Reading a nanobody interface on Gll1082, one edit at a time

The target is Gll1082 protein from Gloeobacter, and the binder is a nanobody; residues are numbered sequentially along each chain.

Target sequence: MRAKKPEMAKAGASGVRGGAGEHDRYFVAVLPPGVIAQEVERIQQIFADHFASCGALRSPPHITLQPPFEWPAAEREWLEDCLLNFADKQPRFVVALSGFAAFPPRVIYIDVVANAALEALQISLAERFERVLGVVERSRSRRYVPHMTVAFRDLTQENFARAWPQFKDRPLSMEFAVHRLTLLMHGGGRWQVCKEFALQP

Starting nanobody: QVQLVESGGGLVQAGGSLRLSCAASGSIFSIYRVGWYRQAPGKERELVAAIVIEYGITYYADSVKGRFTISRDNAKNTVYLQMNSLKPEDTAVYYCAAHDVVTKKTYWGQGTQVTVSS

Structure prediction before any mutation:
């Protein structure tokens, strides 16, 4: 794994604000509709209030497709153009959420029912990002485990042990149509929606 | 190290054309993409067009689509920007930038002035 890039200022003379010297952080995801998002946020809030895990609240509820990456601020329109052209050739599909699962000892998430369309989308997006943008994921895992995080890395092992028995058998069943991809950008300590791209009708 | 030398700038009437060149030398084997940026006085530097060297995939800002064409000649290690139907709004210093996918460094040319008179 490469270290986080410190690529700064190479592009800019002193006092010149060049996008090549500044990088923003992004990720690409599928977001649930408002009613489902509100229910997931309520669950995330339980982890913040009762298990000292606030990390999941630093982004809207989502299923990640492309993990966080850095991209030059001056080239944002290229990133958006890549996503636009990709998304408008991808079919819409339905996602089902069912119960809870974990990546012990730090992550609890809402499980995504096995979904061939979602898996194909993830693979195709990764291939497009590598070929068009030169953004390369960690190449070791071909296994994509889609999930909607409700407790994240600030969940202590002790609090995981307290929380997980309460959630592991808790029923949850929700379903939504995926009509778009969402680009999120990091700013001010949280992730915010930057732009959305419609899938093929 | 990578060195980039731009040429082809100048003064042109609105509606005219110019062709910019960006000649690359040095350790260029891991240069993945080359972009043309421009910066007008008092404005931020903006990406105008880019090309992925290996695949020839191109990008154009909306403001220049249909008027500008980026191309490459890999034998000469040169990237071109053909600028047609120039407008006064295209007046800026144009910079070539090359991005190295291995080192993550961006190398810049010195810039070339393009001035479009009305």
């Amino acid at each position: 794994m490469r270290a986080k890039k410190p690529e700064m200022a190479k592009a800019g003379a002193s006092g010149v604000r060049g996008g090549a010297g500044e990088h923003d952080r992004y990720f690409v995801a599928v977001l649930p509709p408002g009613v489902i998002a509100q229910e997931v946020e309520r669950i995330q809030q339980i982890f913040a209030d009762h298990f000292a895990s606030c990390g999941a609240l630093r982004s809207p509820p989502h299923i990640t497709l492309q993990p966080p990456f850095e991209w030059p601020a001056a080239e944002r329109e290229w990133l958006e153009d890549c996503l636009l052209n990709f998304a408008d050739k991808q079919p819409r599909f339905v996602v089902a959420l069912s119960g809870f699962a974990a990546f012990p000892p730090r992550v609890i998430y809402i499980d995504v029912v096995a979904n061939a369309a979602l898996e194909a989308l993830q693979i195709s997006l990764a291939e497009r990002f590598e070929r068009v943008l030169g953004v390369v994921e960690r190449s070791r895992s071909r296994r994509y485990v889609p999930h909607m995080t409700v407790a994240f890395r600030d969940l202590t092992q002790e609090n995981f042990a307290r929380a997980w028995p309460q959630f592991k058998d808790r029923p949850l069943s929700m379903e939504f149509a995926v009509h778009r991809l969402t680009l999120l950008m990091h700013g001010g300590g949280r992730w915010q929606v930057c732009k959305e791209f419609a899938l093929q009708p | 190290q990578v060195q980039l030398v731009e040429s082809g700038g100048g003064l042109v009437q609105a509606g005219g054309s110019l062709r910019l060149s960006c000649a690359a030398s040095g350790s260029i084997f891991s240069i993945y993409r080359v972009g043309w940026y421009r910066q007008a006085p008092g404005k931020e530097r903006e990406l105008v067009a880019a090309i992925v060297i290996e695949y020839g995939i191109t990008y154009y800002a909306d403001s220049v689509k249909g008027r500008f064409t980026i191309s490459r000649d890999n034998a000469k290690n040169t990237v071109y920007l053909q600028m047609n139907s120039l407008k006064p709004e295209d007046t800026a210093v144009y910079y070539c930038a090359a991005h190295d996918v291995v080192t993550k460094k961006t190398y810049w040319g010195q810039g070339t002035q393009v001035t479009v008179s009305s």

Every structure and every verdict below was computed, not measured in an experiment, so whether any of these designs really binds is unknown.

The first round tested R33I/Y55Q, one edit in CDR1 and one in CDR2. The binder carrying both was predicted to be a weaker hit than the parent sequence, which was kept. In the parent, the binder's R33 lay against W71 and W78 of the target and formed a salt bridge with E75, while Y55 packed on R131. The model could not place the variant reliably, so its new contacts cannot be read. Isoleucine has no charge to offer E75, which may have contributed, but the two edits were not separated.

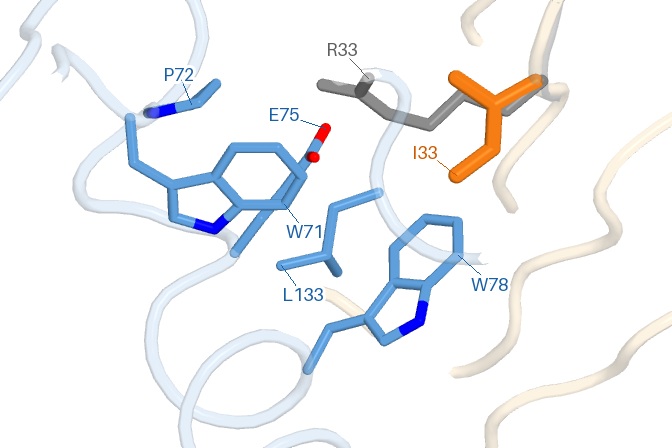
Close-up of R33I, with the old side chain in gray, the new one in orange and target residues W71, P72, E75, W78 and L133 in blue, the variant being laid onto the earlier pose. Each close-up shows one of several predicted models, with close polar atoms joined by dashes; the discussion ignores those that don't recur across predictions.

The second round tested Y59W/K104N, in CDR2 and CDR3. With this pair, the predicted affinity for the target rose, and the double variant became the parent sequence. Y59 had packed on E77, W78 and D81 of the target. W59 still packed on E77 and W78, and now hydrogen-bonded to D81. Tryptophan offers a broad aromatic face together with a polar N–H, a plausible fit for a site that mixes an aromatic residue with acids. Neither K104 nor N104 made a steady contact, and the pair was not split, so the credit stays shared.

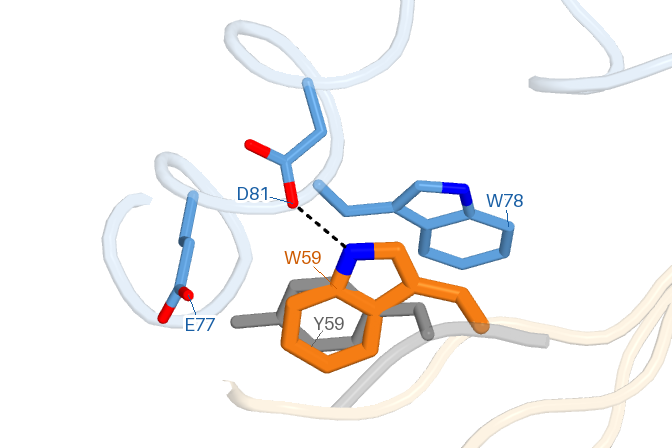
Close-up of Y59W beside target residues E77, W78 and D81.

The third round tested W59Y/N104G, returning position 59 to tyrosine and placing glycine at 104. In this model, the pair appeared to leave the nanobody far worse at binding the target, and the parent sequence stood. The parent's W59 packed on E77 and W78 and hydrogen-bonded to D81; the variant had no dependable pose in which to look for replacements. Losing the larger aromatic ring may have mattered, but the glycine changed at the same time and could have contributed.

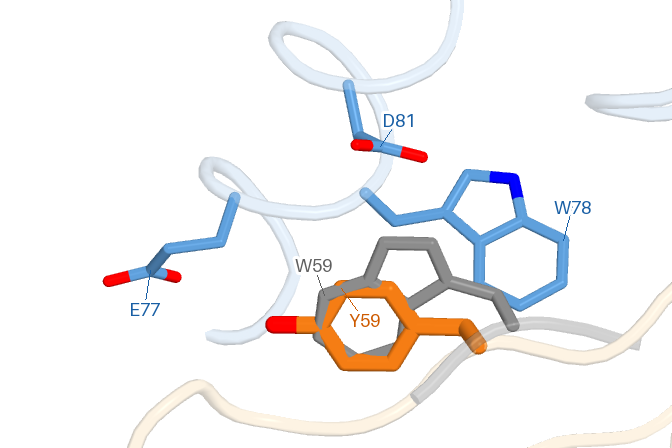
Close-up of W59Y beside target residues E77, W78 and D81.

The fourth round tested R33Y/Y55E, at the same two positions as the first. When these edits were introduced into the parent sequence, predicted binding declined sharply, and they were dropped. R33 had bridged to the target's E75 and packed on W71 and W78, and Y55 had packed on R131. Again the variant's placement was too uncertain to show what replaced those contacts. Tyrosine could still stack on tryptophan but cannot supply arginine's positive charge to E75, one possible reason for the decline. The share owed to E55 is unknown.

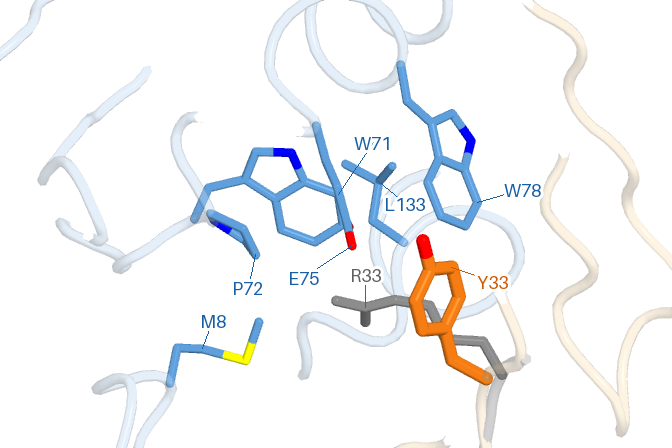
Close-up of R33Y, laid onto the earlier pose, with target residues M8, W71, P72, E75, W78 and L133.

The fifth round tested Y55W alone, in CDR2. The binder with this edit was predicted to be a weaker hit than the parent sequence, which was retained. Both the old tyrosine and the new tryptophan packed on the target's R131, and the binder's framework residue L47 even gained packing on W78 as the pose shifted. The listed contacts therefore do not explain the loss. The bulkier ring may simply have fitted less well.

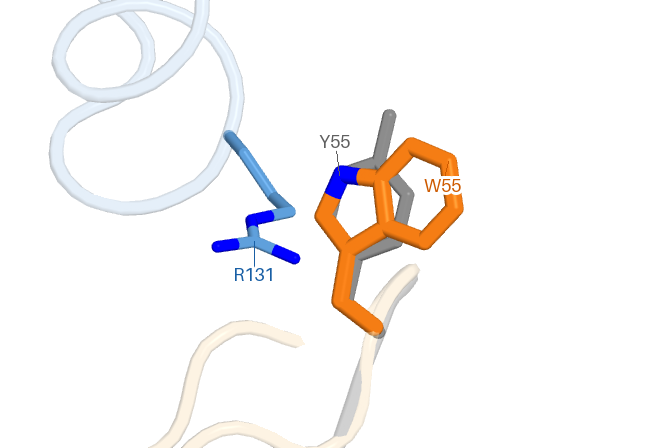
Close-up of Y55W beside target residue R131, with the old binder laid onto the new pose.

The sixth round tested Y32N alone, in CDR1. With this edit, the predicted affinity for the target rose by a large margin, and N32 joined the parent sequence. Y32 had hydrogen-bonded to the backbone of E130 and R131 and packed on G134. N32 instead hydrogen-bonded to the backbone of G134. The pose shifted, and V52 in CDR2 came to pack on L133 and G134, although E54 also moved near the like-charged E130. A smaller side chain that stays polar may have allowed a closer fit here while still satisfying the target's backbone.

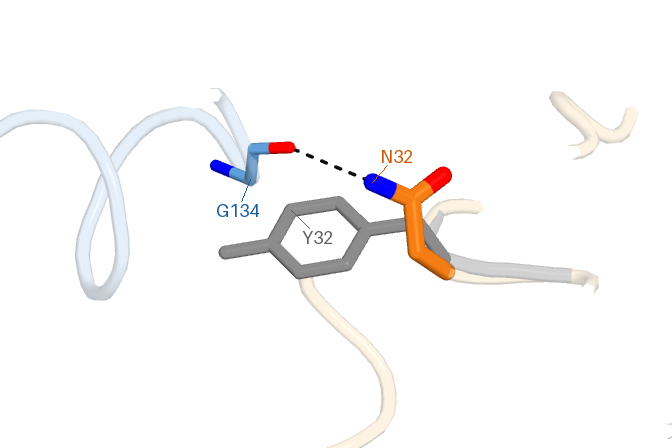
Close-up of Y32N beside target residue G134, with the old binder laid onto the new pose.

The seventh round tested T106M alone, in CDR3. In this model, the edit appeared to leave the nanobody no better or worse at binding the target, and the parent sequence was unchanged. T106 had no steady partner. M106 made only glancing contact with the target's H23, P72 and E75, despite a small shift in pose. Such light contact is a likely reason that the longer, greasier side chain made little difference.

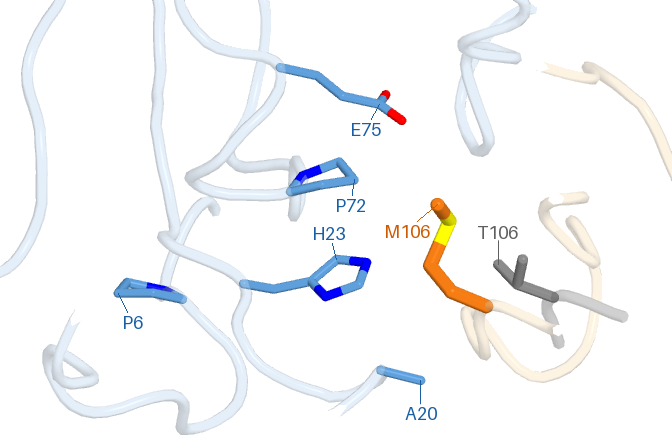
Close-up of T106M with target residues P6, A20, H23, P72 and E75.

The eighth round tested W59Y/N104R, revisiting CDR2 and CDR3 together. When the pair was introduced into the parent sequence, predicted binding declined sharply, and neither edit was kept. Y59 packed on the target's W78 but lost the packing on E77 and the hydrogen bond to D81 that W59 had made. Meanwhile R104 came close to R138, another positive charge. Repulsion there may have added to the loss at 59, though the two effects cannot be told apart.

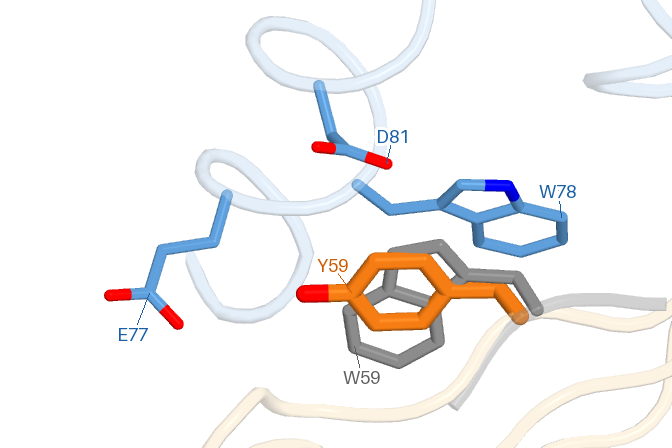
Close-up of W59Y beside target residues E77, W78 and D81.

The ninth round tested I57T alone, in CDR2. The binder with this edit was predicted to be a stronger hit than the parent sequence, and T57 was carried forward. I57 had packed on R131 and V132 of the target. T57 kept the packing on V132 and added a hydrogen bond to the backbone of R131, with a shift in pose. Threonine is similar in size but has a hydroxyl, so the gain plausibly comes from pairing with a polar backbone that isoleucine could only lie against.

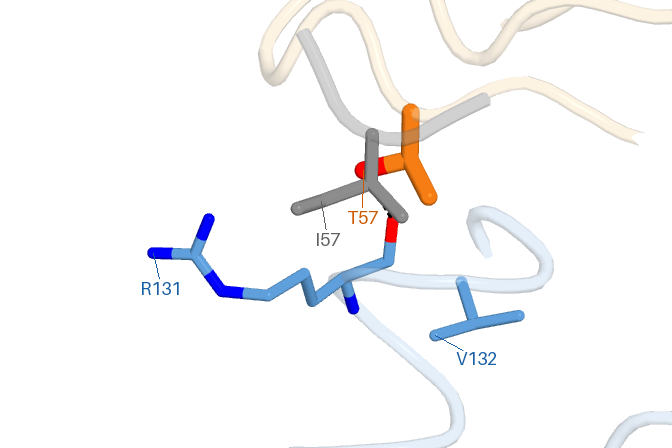
Close-up of I57T beside target residues R131 and V132.

The tenth round tested V52W/T57W, both in CDR2. With these edits, the predicted affinity for the target fell steeply, and the parent sequence remained. V52 had packed on W78, L133 and G134, and T57 had held the backbone of R131 while packing on V132. No reliable placement emerged for the double variant. Two large rings replacing two compact side chains may have been too much to accommodate, but the edits were not tried singly.

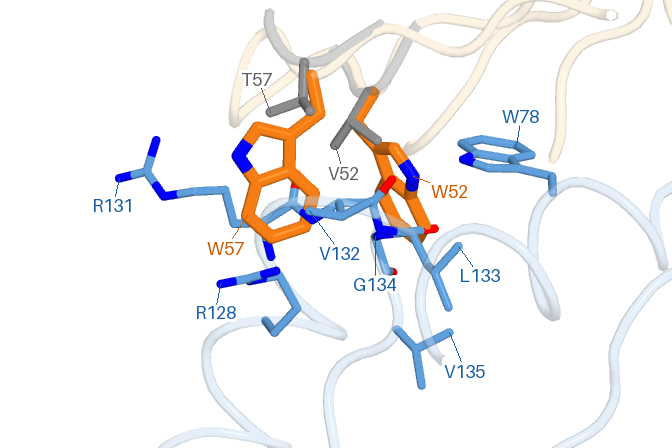
Close-up of V52W and T57W, laid onto the earlier pose, with target residues W78, R128, R131, V132, L133, G134 and V135.

The eleventh round tested R33K/Y107H, in CDR1 and CDR3. In this model, the pair appeared to leave the nanobody about as good at binding the target as before, and the parent sequence was kept. K33 preserved the salt bridge with E75 and the packing on W78 but gave up W71. Position 107 had no steady contact before or after. Keeping the positive charge opposite E75 is a reasonable explanation for the small net effect.

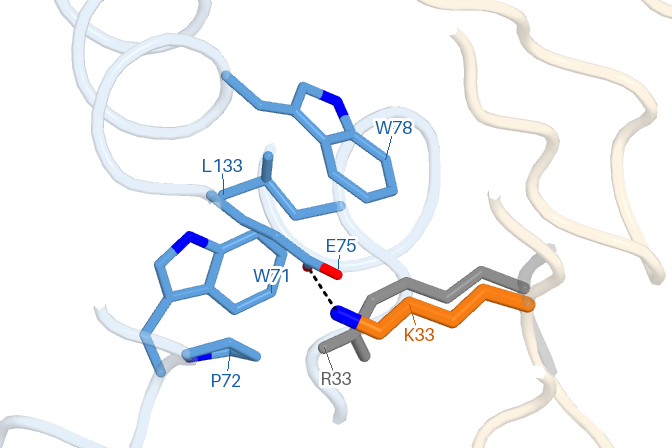
Close-up of R33K with target residues W71, P72, E75, W78 and L133.

The twelfth round tested R33H/T106S, again in CDR1 and CDR3. When both were introduced into the parent sequence, predicted binding improved, and both were carried forward. H33 packed on W71, P72 and W78 of the target and replaced the salt bridge to E75 with a hydrogen bond. S106 only grazed E22, H23 and P72. As the pose shifted, N32 moved its hydrogen bond to the backbone of L133, H99 gained one to H23, and E54 no longer sat near E130. Histidine's flat, polar ring suits a patch of aromatics beside an acid, though S106 may share the credit.

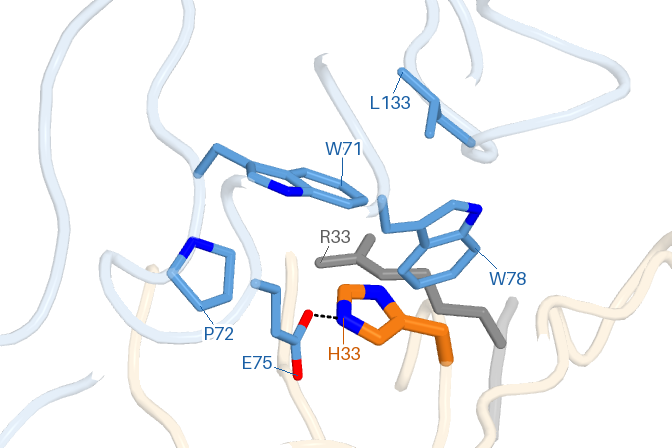
Close-up of R33H with target residues W71, P72, E75, W78 and L133.

The thirteenth round tested A50L/V52I, both in CDR2. The binder with this pair was predicted to be a far weaker hit than the parent sequence, which stood. On paper the contacts grew: L50 packed on E75 as well as W78, and I52 packed on W78, V132, L133 and G134. They do not explain the result. Crowding from the added bulk is possible.

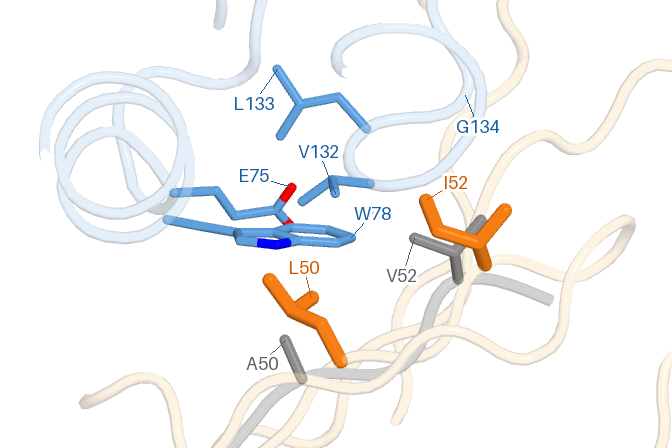
Close-up of A50L and V52I with target residues E75, W78, V132, L133 and G134.

The fourteenth round tested Y55F/S106N, in CDR2 and CDR3. With these edits, the predicted affinity for the target fell sharply, and they were set aside. Y55 had by now been hydrogen-bonding to E130 while packing on E130 and R131. F55 kept the packing but, lacking the hydroxyl, lost the hydrogen bond, which probably hurt. N106 still touched H23 and P72 only lightly, yet its part in the decline was not tested separately.

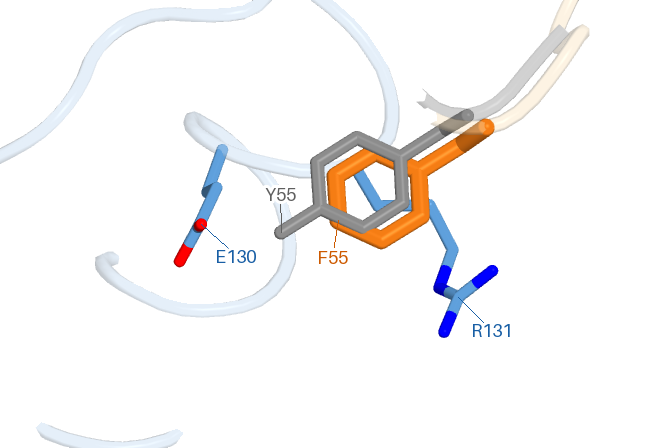
Close-up of Y55F beside target residues E130 and R131.

The fifteenth round tested H33F alone, in CDR1. In this model, the edit appeared to leave the nanobody far worse at binding the target, and H33 stayed. F33 packed on R17 and W78 in a different pose, without H33's contacts to W71 and P72 or its hydrogen bond to E75. Phenylalanine keeps an aromatic ring but has no polar group for the acid, a likely reason for the loss.

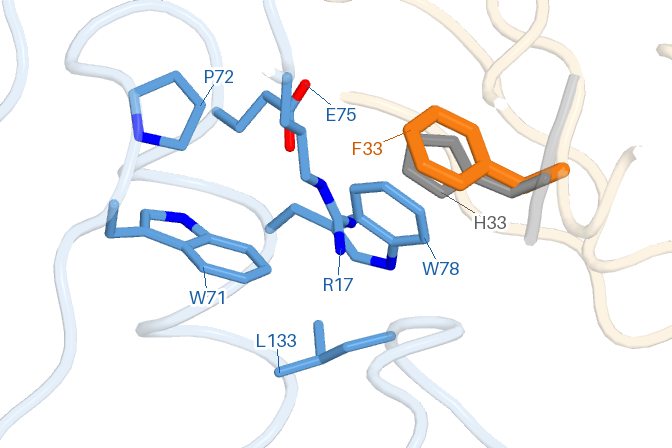
Close-up of H33F with target residues R17, W71, P72, E75, W78 and L133.

The best design overall was therefore the parent sequence set in the twelfth round, carrying Y32N, R33H, I57T, Y59W, K104N and T106S. It was predicted to bind far better than the starting nanobody.

Final nanobody: QVQLVESGGGLVQAGGSLRLSCAASGSIFSINHVGWYRQAPGKERELVAAIVIEYGTTWYADSVKGRFTISRDNAKNTVYLQMNSLKPEDTAVYYCAAHDVVTNKSYWGQGTQVTVSS

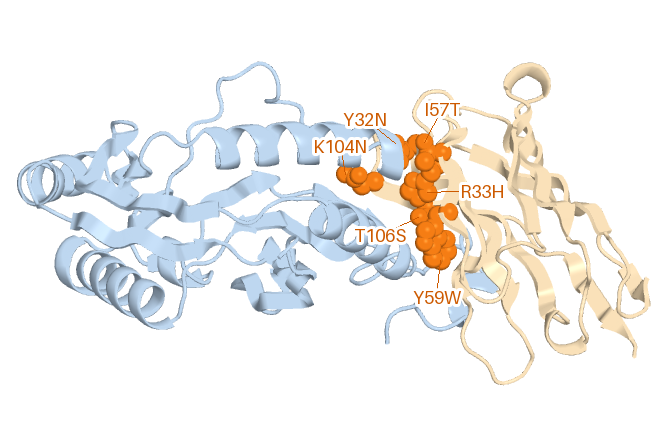
The whole final complex, with the target in pale blue, the binder in pale orange and the side chains that differ from the start as orange spheres.

What the predictions favor for this target is a set of compact or aromatic side chains that also carry polar groups. Position 33 faces W71, W78 and E75 and wants a side chain that can both pack and pair with the acid: arginine, lysine and histidine all served, with histidine in the best design, while phenylalanine alone failed. Isoleucine and tyrosine also did poorly there, though always alongside changes at 55. Position 55, against E130 and R131, is best left as tyrosine; tryptophan alone was worse, and glutamine, glutamate and phenylalanine lost in combination. Position 59, near E77, W78 and D81, seems to favor tryptophan over tyrosine, but position 104 changed every time as well.

Along the target's stretch from R131 to G134, small polar side chains that reach the backbone did well, as N32 and T57 showed singly. Between them, A50 and V52 are best kept small, since the larger pairs tried there, or at 52 and 57, fell far behind. At 104, asparagine belongs to the best design and its own backbone hydrogen-bonds to H23; arginine risks meeting R138. Position 106 touches the target lightly and offers little clear leverage. R45, packing on P6, M8 and A9, and H99, at H23 and P72, also support the final interface, but neither was varied. Above all, avoid trading a polar partner for grease or bulk: added contact did not reliably bring a better prediction.